# Mutating a minibinder against an archaeal prolyl isomerase

The target was an archaeal peptidyl-prolyl cis-trans isomerase, a type of enzyme that speeds rotation about the peptide bond preceding proline.

Target sequence: MVNEGDTITVNYIGQLEDGTIFDTSLEDIAKEAGQYNPAREYSPLGFTVGAGQMIKGFDNGVIGMEIGEERTVTIPAAEAYGEYDEELVQPIEINHLKEMGIEPEVGMPLYTQHGQVTVAKMNDTHAFIDYNHHLAGKTLVFKITLVSIGQE

The site included a hydrophobic pocket lined by the target's Y12, L45, I55, F58 and F142, an exposed strand around Y111, and loops near A39 and I102. The binder was a helical miniprotein of 70 residues.

Starting binder: QDILDKFKEFLEKKGYDHLLPIYEDFKSLWDKGFLVSKQQLEKKFSKEDVEEFFELFEKFQGAYFSYLYQ

Folding the sequences together gives this model.
Amino acid sequence: MVNEGDTITVNYIGQLEDGTIFDTSLEDIAKEAGQYNPAREYSPLGFTVGAGQMIKGFDNGVIGMEIGEERTVTIPAAEAYGEYDEELVQPIEINHLKEMGIEPEVGMPLYTQHGQVTVAKMNDTHAFIDYNHHLAGKTLVFKITLVSIGQE
Amino acid sequence: QDILDKFKEFLEKKGYDHLLPIYEDFKSLWDKGFLVSKQQLEKKFSKEDVEEFFELFEKFQGAYFSYLYQ
């Protein structure tokens, strides 16, 4: 069974509470969900349990699994990508964005080294950029299948 | 090799050669700052090609960083 310090591989299906699939290791599930990503190599996910490589709720949720076991793990936001944080909604002067060649509009996507963000709101002088992870504040539901246990 | 080098390789390997001119201008903007918009590239390229480019980049960036890794 899985213990802290083990290196394991798992398959998983990650869903929001309403059943919407946001991530999976399984190519056929990604295709069926309309989320196939040609840039991605679909294979069991490998990690070392308790090493801080995964979100806390996922890392804790695999403890005690047996090879071939399927487990549903419900992860509250605090153990996933965190609660939604209003302090991550950051102002930038509209004139500064215009100097960069950007005329901001509410809902406009902007692309950063850490992913896509959006213009959440604006006033006459500032755009407010929401830097929250798009899953911040969300409870996540993972269906996890343990594929292998090995030690390095 | 950084994520942009790998994205260029992805575009080449998957037959997206028509997007490589967009990649070059995107890389220039990316290297200067941390915020890039479709508007900056739409000044020179068609909206259709820019939309396709960023749709692919979003998917590539998501695959590269994995949602589960912290």
């Amino acid at each position: 069974m899985v213990n802290e310090g083990d290196t394991i591989t798992v398959n998983y299906i990650g869903q929001l509470e309403d059943g919407t699939i946001f991530d999976t290791s399984l190519e056929d599930i990604a295709k069926e969900a309309g989320q196939y990503n040609p840039a991605r190599e679909y294979s069991p996910l490998g990690f070392t349990v308790g090493a801080g490589q995964m979100i806390k709720g996922f890392d804790n949720g695999v403890i005690g699994m047996e090879i071939g076991e399927e487990r549903t793990v419900t992860i509250p936001a605090a153990e996933a990508y965190g609660e939604y944080d209003e302090e991550l909604v950051q102002p930038i002067e509209i004139n500064h964005l215009k100097e960069m060649g950007i005329e901001p509009e509410v809902g406009m996507p902007l692309y950063t080294q850490h992913g896509q963000v959006t213009v959440a709101k604006m006033n006459d002088t500032h755009a407010f950029i929401d830097y929250n992870h798009h899953l911040a504040g969300k409870t996540l539901v993972f269906k996890i299948t343990l594929v292998s246990i090995g030690q390095e | 090799q950084d994520i942009l080098d790998k994205f260029k390789e992805f575009l080449e390997k998957k037959g997206y050669d028509h997007l490589l001119p967009i990649y070059e201008d995107f890389k220039s903007l990316w290297d200067k700052g941390f915020l890039v918009s479709k508007q900056q590239l739409e000044k020179k390229f068609s909206k259709e090609d820019v939309e396709e480019f960023f749709e692919l980049f979003e998917k590539f960036q998501g695959a590269y960083f994995s949602y589960l890794y912290q």

Nothing was measured in the lab, so all structures and binding effects here are computational predictions. At each step, a script mutated the best design so far, called the parent.

## Step 1: L68->I + Y69->L

Carrying L68->I + Y69->L, the binder was predicted to bind like the parent. In the binder's tail, L68 had filled the pocket and hydrogen-bonded through its backbone to the target's I55 and Y81, while Y69 lay against L45 and M54. Neither replacement kept a steady contact, and the neighboring Y67 lost several of its own. The contacts did not explain why this cost so little, and the parent stayed.

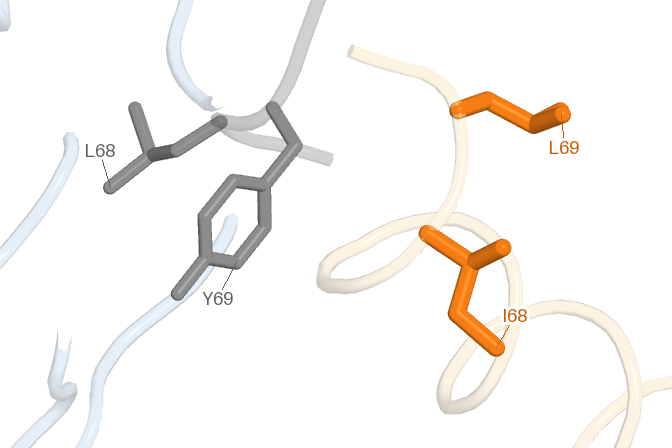
L68->I + Y69->L with the old binder overlaid on the new pose, old side chains gray and new ones orange; target residues, blue in these close-ups, are too distant to appear here. Throughout, dashed lines are the polar contacts of just the one model drawn; the discussion ignores those that don't recur across predictions.

## Step 2: K14->A + Q61->R

Predicted affinity was essentially unaltered by K14->A + Q61->R, and neither was kept. Position 14, in the binder's first helix, made no steady target contact either way. In the fourth helix, R61 preserved the glutamine's hydrogen bond to the target's T112 backbone and also reached G115, with no evident benefit.

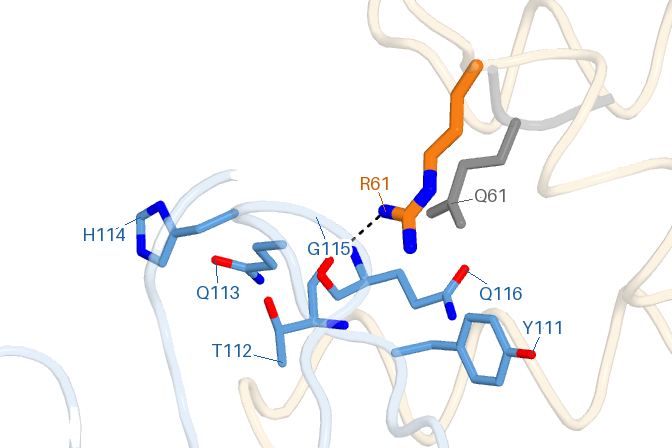
Q61->R beside the target's Y111 through Q116.

## Step 3: F10->K + V36->A

F10->K + V36->A hurt predicted binding and was dropped. The binder's F10 had rested on the target's A39, a contact the flexible, charged lysine did not maintain. A36, in a binder loop, retained valine's backbone hydrogen bond with the target's Y111. Losing the ring or trimming the valine could each have been responsible.

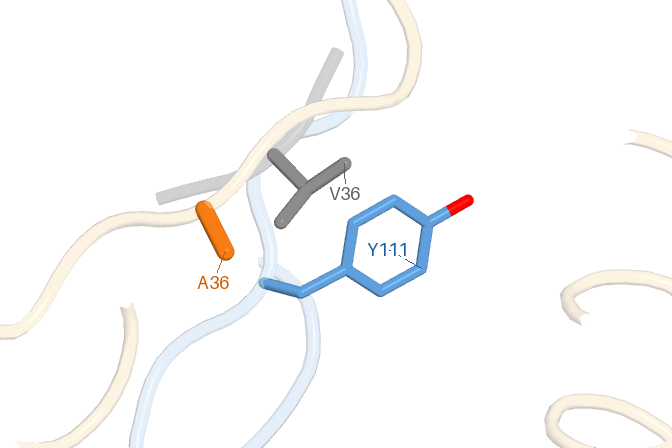
V36->A next to the target's Y111.

## Step 4: A63->M + L68->A

The prediction flagged A63->M + L68->A as probably making no difference to affinity, so the parent stood. M63, in the fourth helix, kept alanine's contact with the target's R40 but lost A39. A68 gave up leucine's pocket packing while retaining the backbone bonds to I55 and Y81, and the binder's K59 gained a hydrogen bond to the target's Y36 backbone. As in step 1, filling the pocket seemed dispensable.

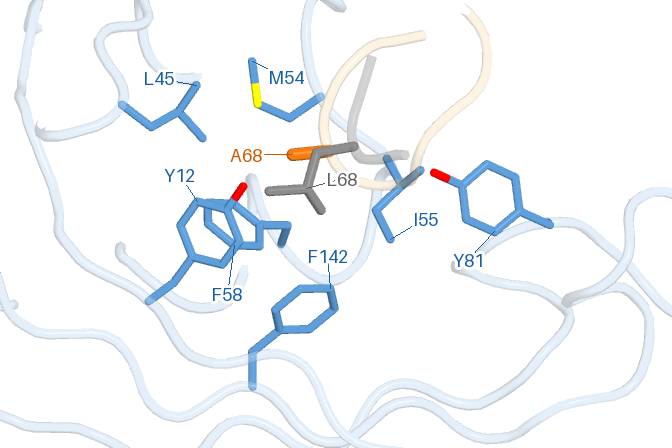
L68->A among the target's Y12, L45, M54, I55, F58, Y81 and F142.

## Step 5: V36->A + Q70->L

The V36->A + Q70->L variant was expected to bind less tightly than the parent and was discarded. A36 again kept its backbone bond with the target's Y111. At the binder's tip, L70 reproduced glutamine's backbone bond with Q53 and its packing against M54 and I55. These unchanged contacts offered no explanation. Having now appeared in two setbacks, V36->A was a suspect, though it was never tested alone.

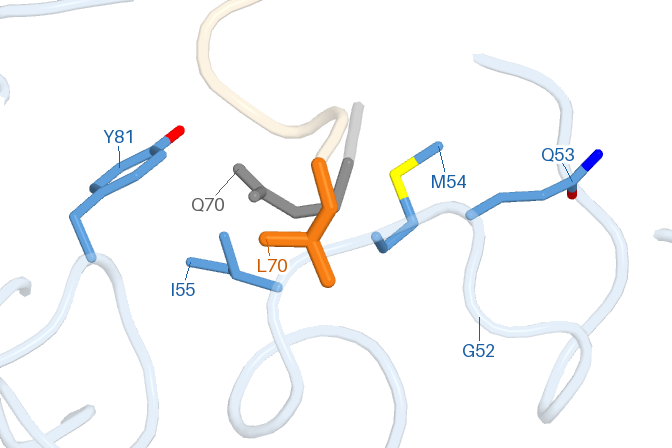
Q70->L near the target's G52, Q53, M54, I55 and Y81.

## Step 6: Q39->L + F54->W

The predicted verdict on Q39->L + F54->W was much worse, and the parent remained. From the third helix, the binder's Q39 had hydrogen-bonded to the target's E103 backbone and touched M108, while F54 in the fourth helix leaned on Y111. The variant could not be placed reliably on the target. Leucine cannot make that side-chain hydrogen bond, and tryptophan may have been too bulky, but either explanation is an inference.

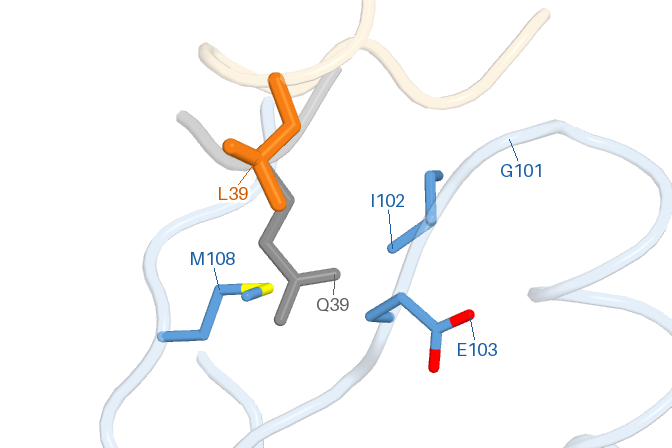
Q39->L with the target's G101, I102, E103 and M108.

## Step 7: V36->I + F65->Y

With V36->I + F65->Y, the binder was predicted to bind better, and it became the new parent. I36 kept the backbone bond with the target's Y111 and added packing against that residue. In the binder's tail, F65 had only grazed Q113, and Y65 had no lasting contact. The binder's K59 also stopped packing against the target's N37. Isoleucine's extra carbon was the more visible explanation for the gain, although the tyrosine may have contributed.

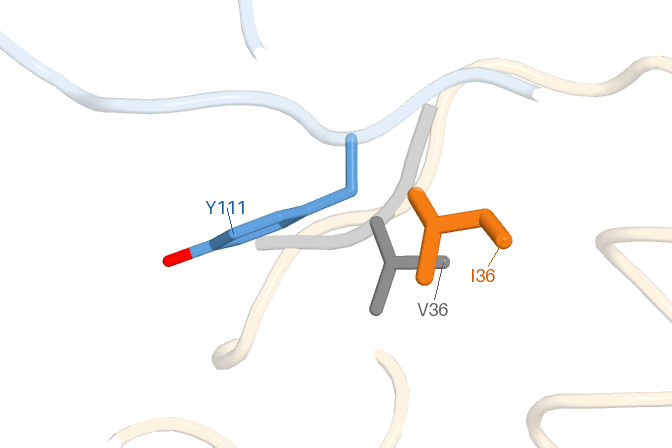
V36->I beside the target's Y111.

## Step 8: F34->M + L35->I

F34->M + L35->I left predicted affinity about where it was and was not adopted. In this parent, the binder's loop residue F34 only brushed the target's M100, Y111 and T112, and methionine still brushed the last two. I35 sat against L110 as leucine had. This part of the loop apparently tolerated swaps among greasy side chains.

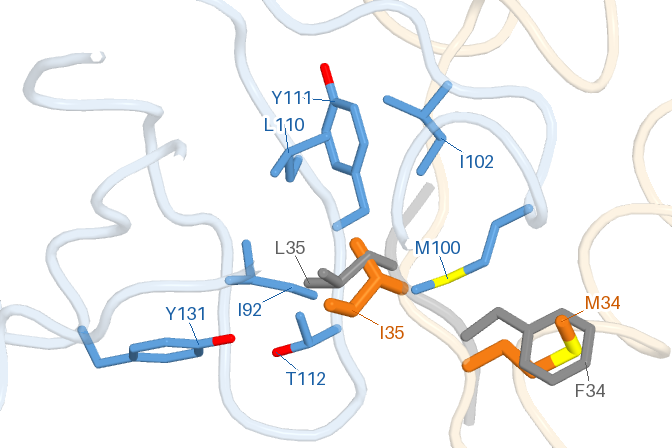
F34->M + L35->I, with the target's I92, M100, I102, L110, Y111, T112 and Y131.

## Step 9: Q61->E + G62->E

Q61->E + G62->E helped predicted binding, and both mutations were carried forward. By now the binder's Q61 had no steady target contact, and E61 merely skimmed T112, G115 and Q116. E62, like the glycine, lightly touched the target's N37, against which the binder's K59 packed once more. Such faint contacts explained little. Glutamate favors a helix more than glycine does, so a steadier fourth helix was one possible cause.

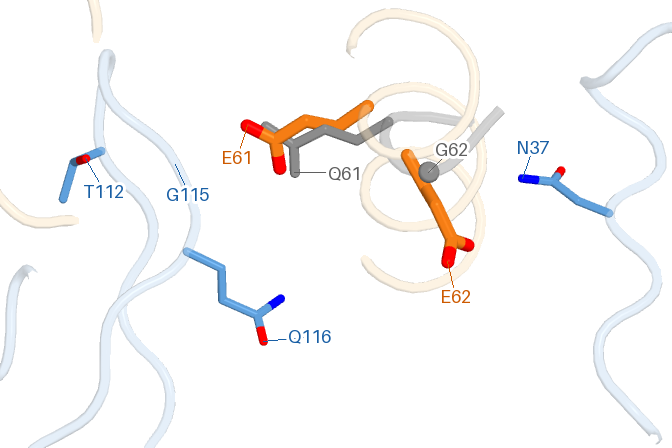
Q61->E + G62->E near the target's N37, T112, G115 and Q116.

## Step 10: D17->E + Y69->N

D17->E + Y69->N registered as a likely wash for predicted affinity, and the parent was retained. Position 17, in the second helix, had no steady contact with either acid. The binder's Y69 had covered the target's L45 and M54, whereas the smaller asparagine just grazed Q53 and M54. The binder's L68 also lost its backbone bond to Y81. Once again, a ring at 69 appeared optional.

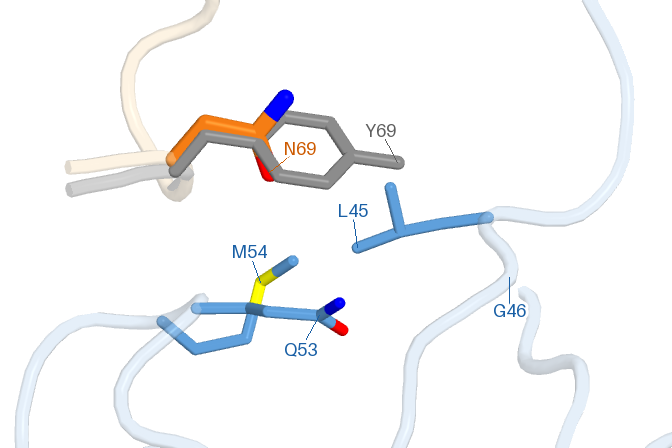
Y69->N near the target's L45, G46, Q53 and M54.

## Step 11: I36->V + S37->A

The I36->V + S37->A variant was predicted to bind far less tightly and was rejected. The binder's I36 had gripped the target's Y111, with S37 against I102, but the variant had no trustworthy bound arrangement. Valine had supported a modelled complex in the starting design, which pointed suspicion at S37->A or the combination. The serine hydroxyl might have helped shape the loop leading into the third helix.

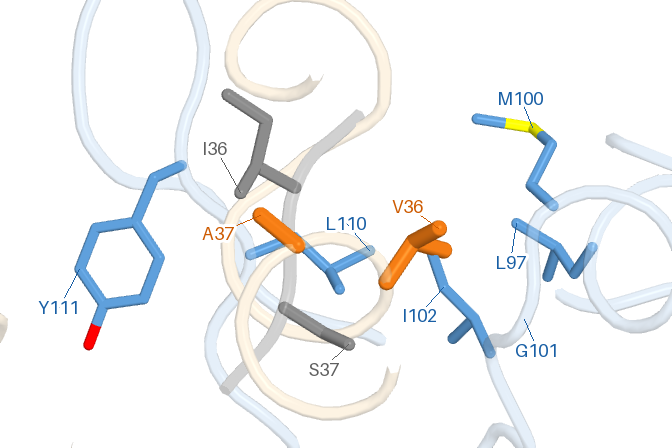
I36->V + S37->A overlaid on the parent's pose, with the target's L97, M100, G101, I102, L110 and Y111.

## Step 12: S66->L + L68->F

In a word, the prediction for S66->L + L68->F was worse, so neither was kept. The binder's S66 had lightly touched the target's Y81, and L66 instead brushed Y12 and R40. F68 held none of leucine's contacts. The binder's Y67 also lost F22 and L135, and Q70 lost its backbone bond with Q53. Since earlier variants had vacated the pocket without penalty, wider disruption of the tail by the added bulk was a more plausible cause.

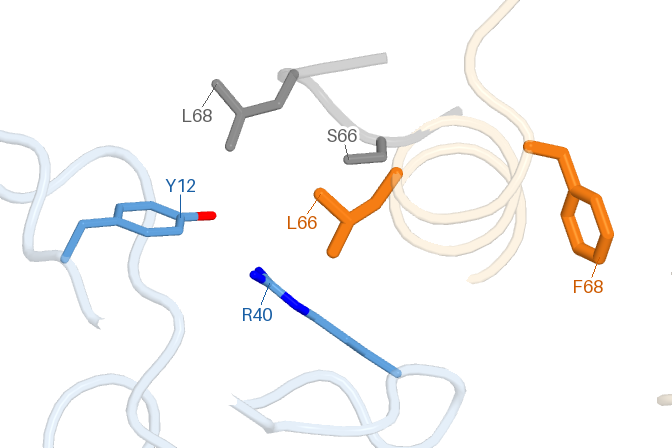
S66->L + L68->F with the old binder overlaid on the new pose, showing the target's Y12 and R40.

## Step 13: S37->D + K43->F

Bearing S37->D + K43->F, the binder was predicted to bind worse than the parent, which stayed. D37 kept serine's contact with the target's I102 and added M108 and L110, placing a charge among hydrophobic residues. In the third helix, F43 lost lysine's faint touch on G101. The binder's L68 gained M54, but E58 lost its hydrogen bond and packing with Y111, and Y67 lost H133. The awkwardly placed charge or the weakened hold on Y111 could have mattered.

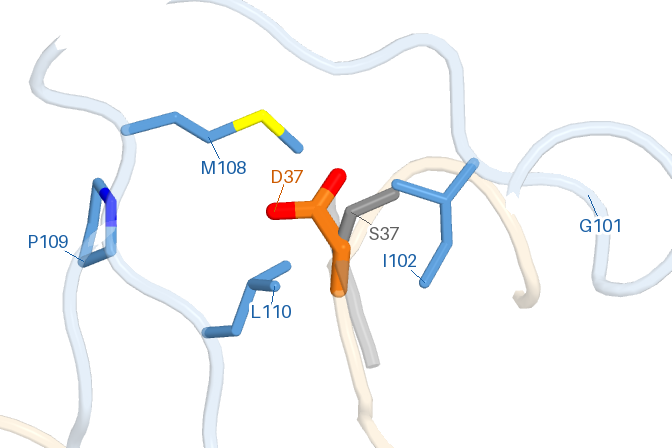
S37->D among the target's G101, I102, M108, P109 and L110.

## Step 14: F10->Y + E55->D

Predicted affinity improved with F10->Y + E55->D, making this the new parent. The binder's Y10 rested on the target's A39 just as phenylalanine had, and position 55 in the fourth helix had no steady contact before or after. The contacts did not account for the gain. Tyrosine did preserve the ring that lysine had removed in step 3, and its hydroxyl may suit a partly exposed position.

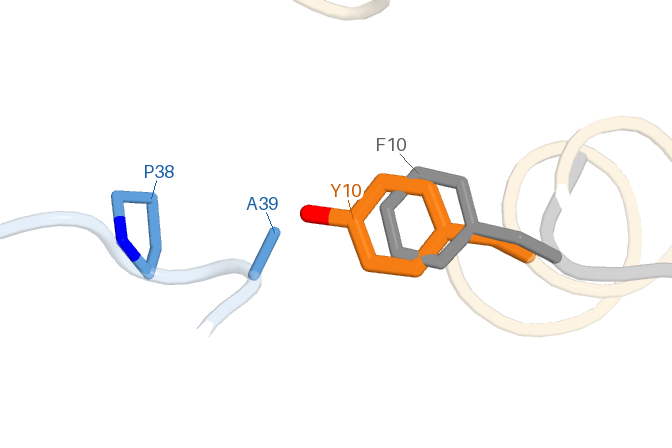
F10->Y beside the target's P38 and A39.

## Step 15: I36->L + E58->W

I36->L + E58->W weakened predicted binding and was set aside. L36 kept isoleucine's backbone bond and packing with the target's Y111. In the fourth helix, W58 touched Y111 and G115 but lacked glutamate's hydrogen bond to Y111. The binder's K38 gained contact with Y111, while Y67 lost F22. The E58 bond had also vanished in step 13, suggesting that it mattered, though leucine's different branching could not be ruled out.

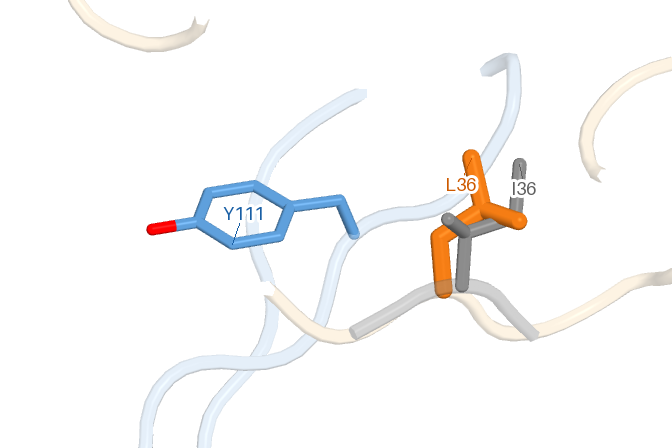
I36->L against the target's Y111.

## Step 16: I3->L + W30->Y

I3->L + W30->Y was flagged as having little predicted effect on affinity, and the parent was kept. Position 3, in the first helix, had no steady target contact in either form. In the second helix, Y30 matched tryptophan's packing against the target's T112 and Q113 and its backbone bond to Q113. The binder's D31 added a backbone bond to Q113 as well. A smaller aromatic seemed sufficient here.

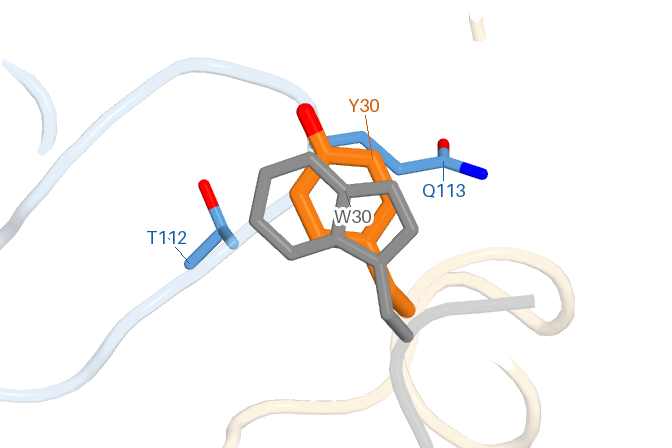
W30->Y beside the target's T112 and Q113.

## The resulting design

The best design came from step 14 and carried F10->Y + V36->I + E55->D + Q61->E + G62->E + F65->Y. It was predicted to bind far better than the starting binder, with a confidently modelled interface.

Final binder: QDILDKFKEYLEKKGYDHLLPIYEDFKSLWDKGFLISKQQLEKKFSKEDVEEFFDLFEKFEEAYYSYLYQ

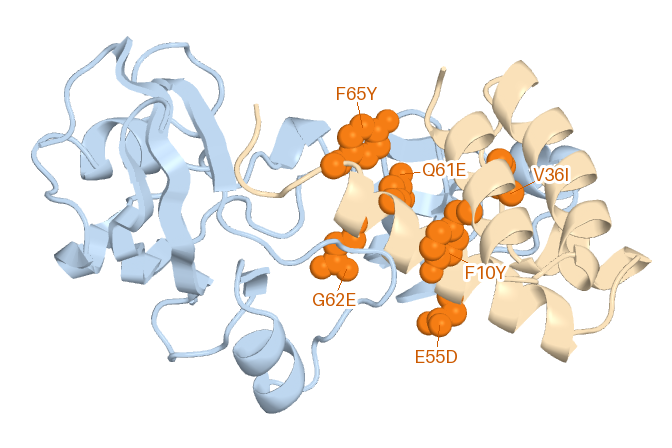
The final complex, with the target pale blue, the binder pale orange and side chains that differ from the start as orange spheres.

## What this target wants from a binder

Because mutations came in pairs, the lessons about single positions are inferences. The predictions favored a firm hold on the target's Y111, with isoleucine at binder position 36 supplying a backbone bond and packing, phenylalanine at 54, and a hydrogen-bonding glutamate at 58. Near the target's I102 and E103, they favored keeping the binder's small S37 and polar Q39. The binder's Q40, never mutated, also bonded to the target's backbone there.

Elsewhere, the predictions favored an aromatic at binder position 10 against the target's A39, and glutamates at 61 and 62. They accepted either aromatic tried at 30 and hydrophobic swaps at 34 and 35. The binder's tail, from Y67 to Q70, made extensive contacts in and around the pocket, yet positions 68 and 69 tolerated smaller residues.

The changes to avoid, on these predictions, were shrinking position 36, replacing S37, removing the hydrogen-bonding groups at 39 or 58, putting lysine at 10, and adding bulk at 54 or at 66 and 68 together.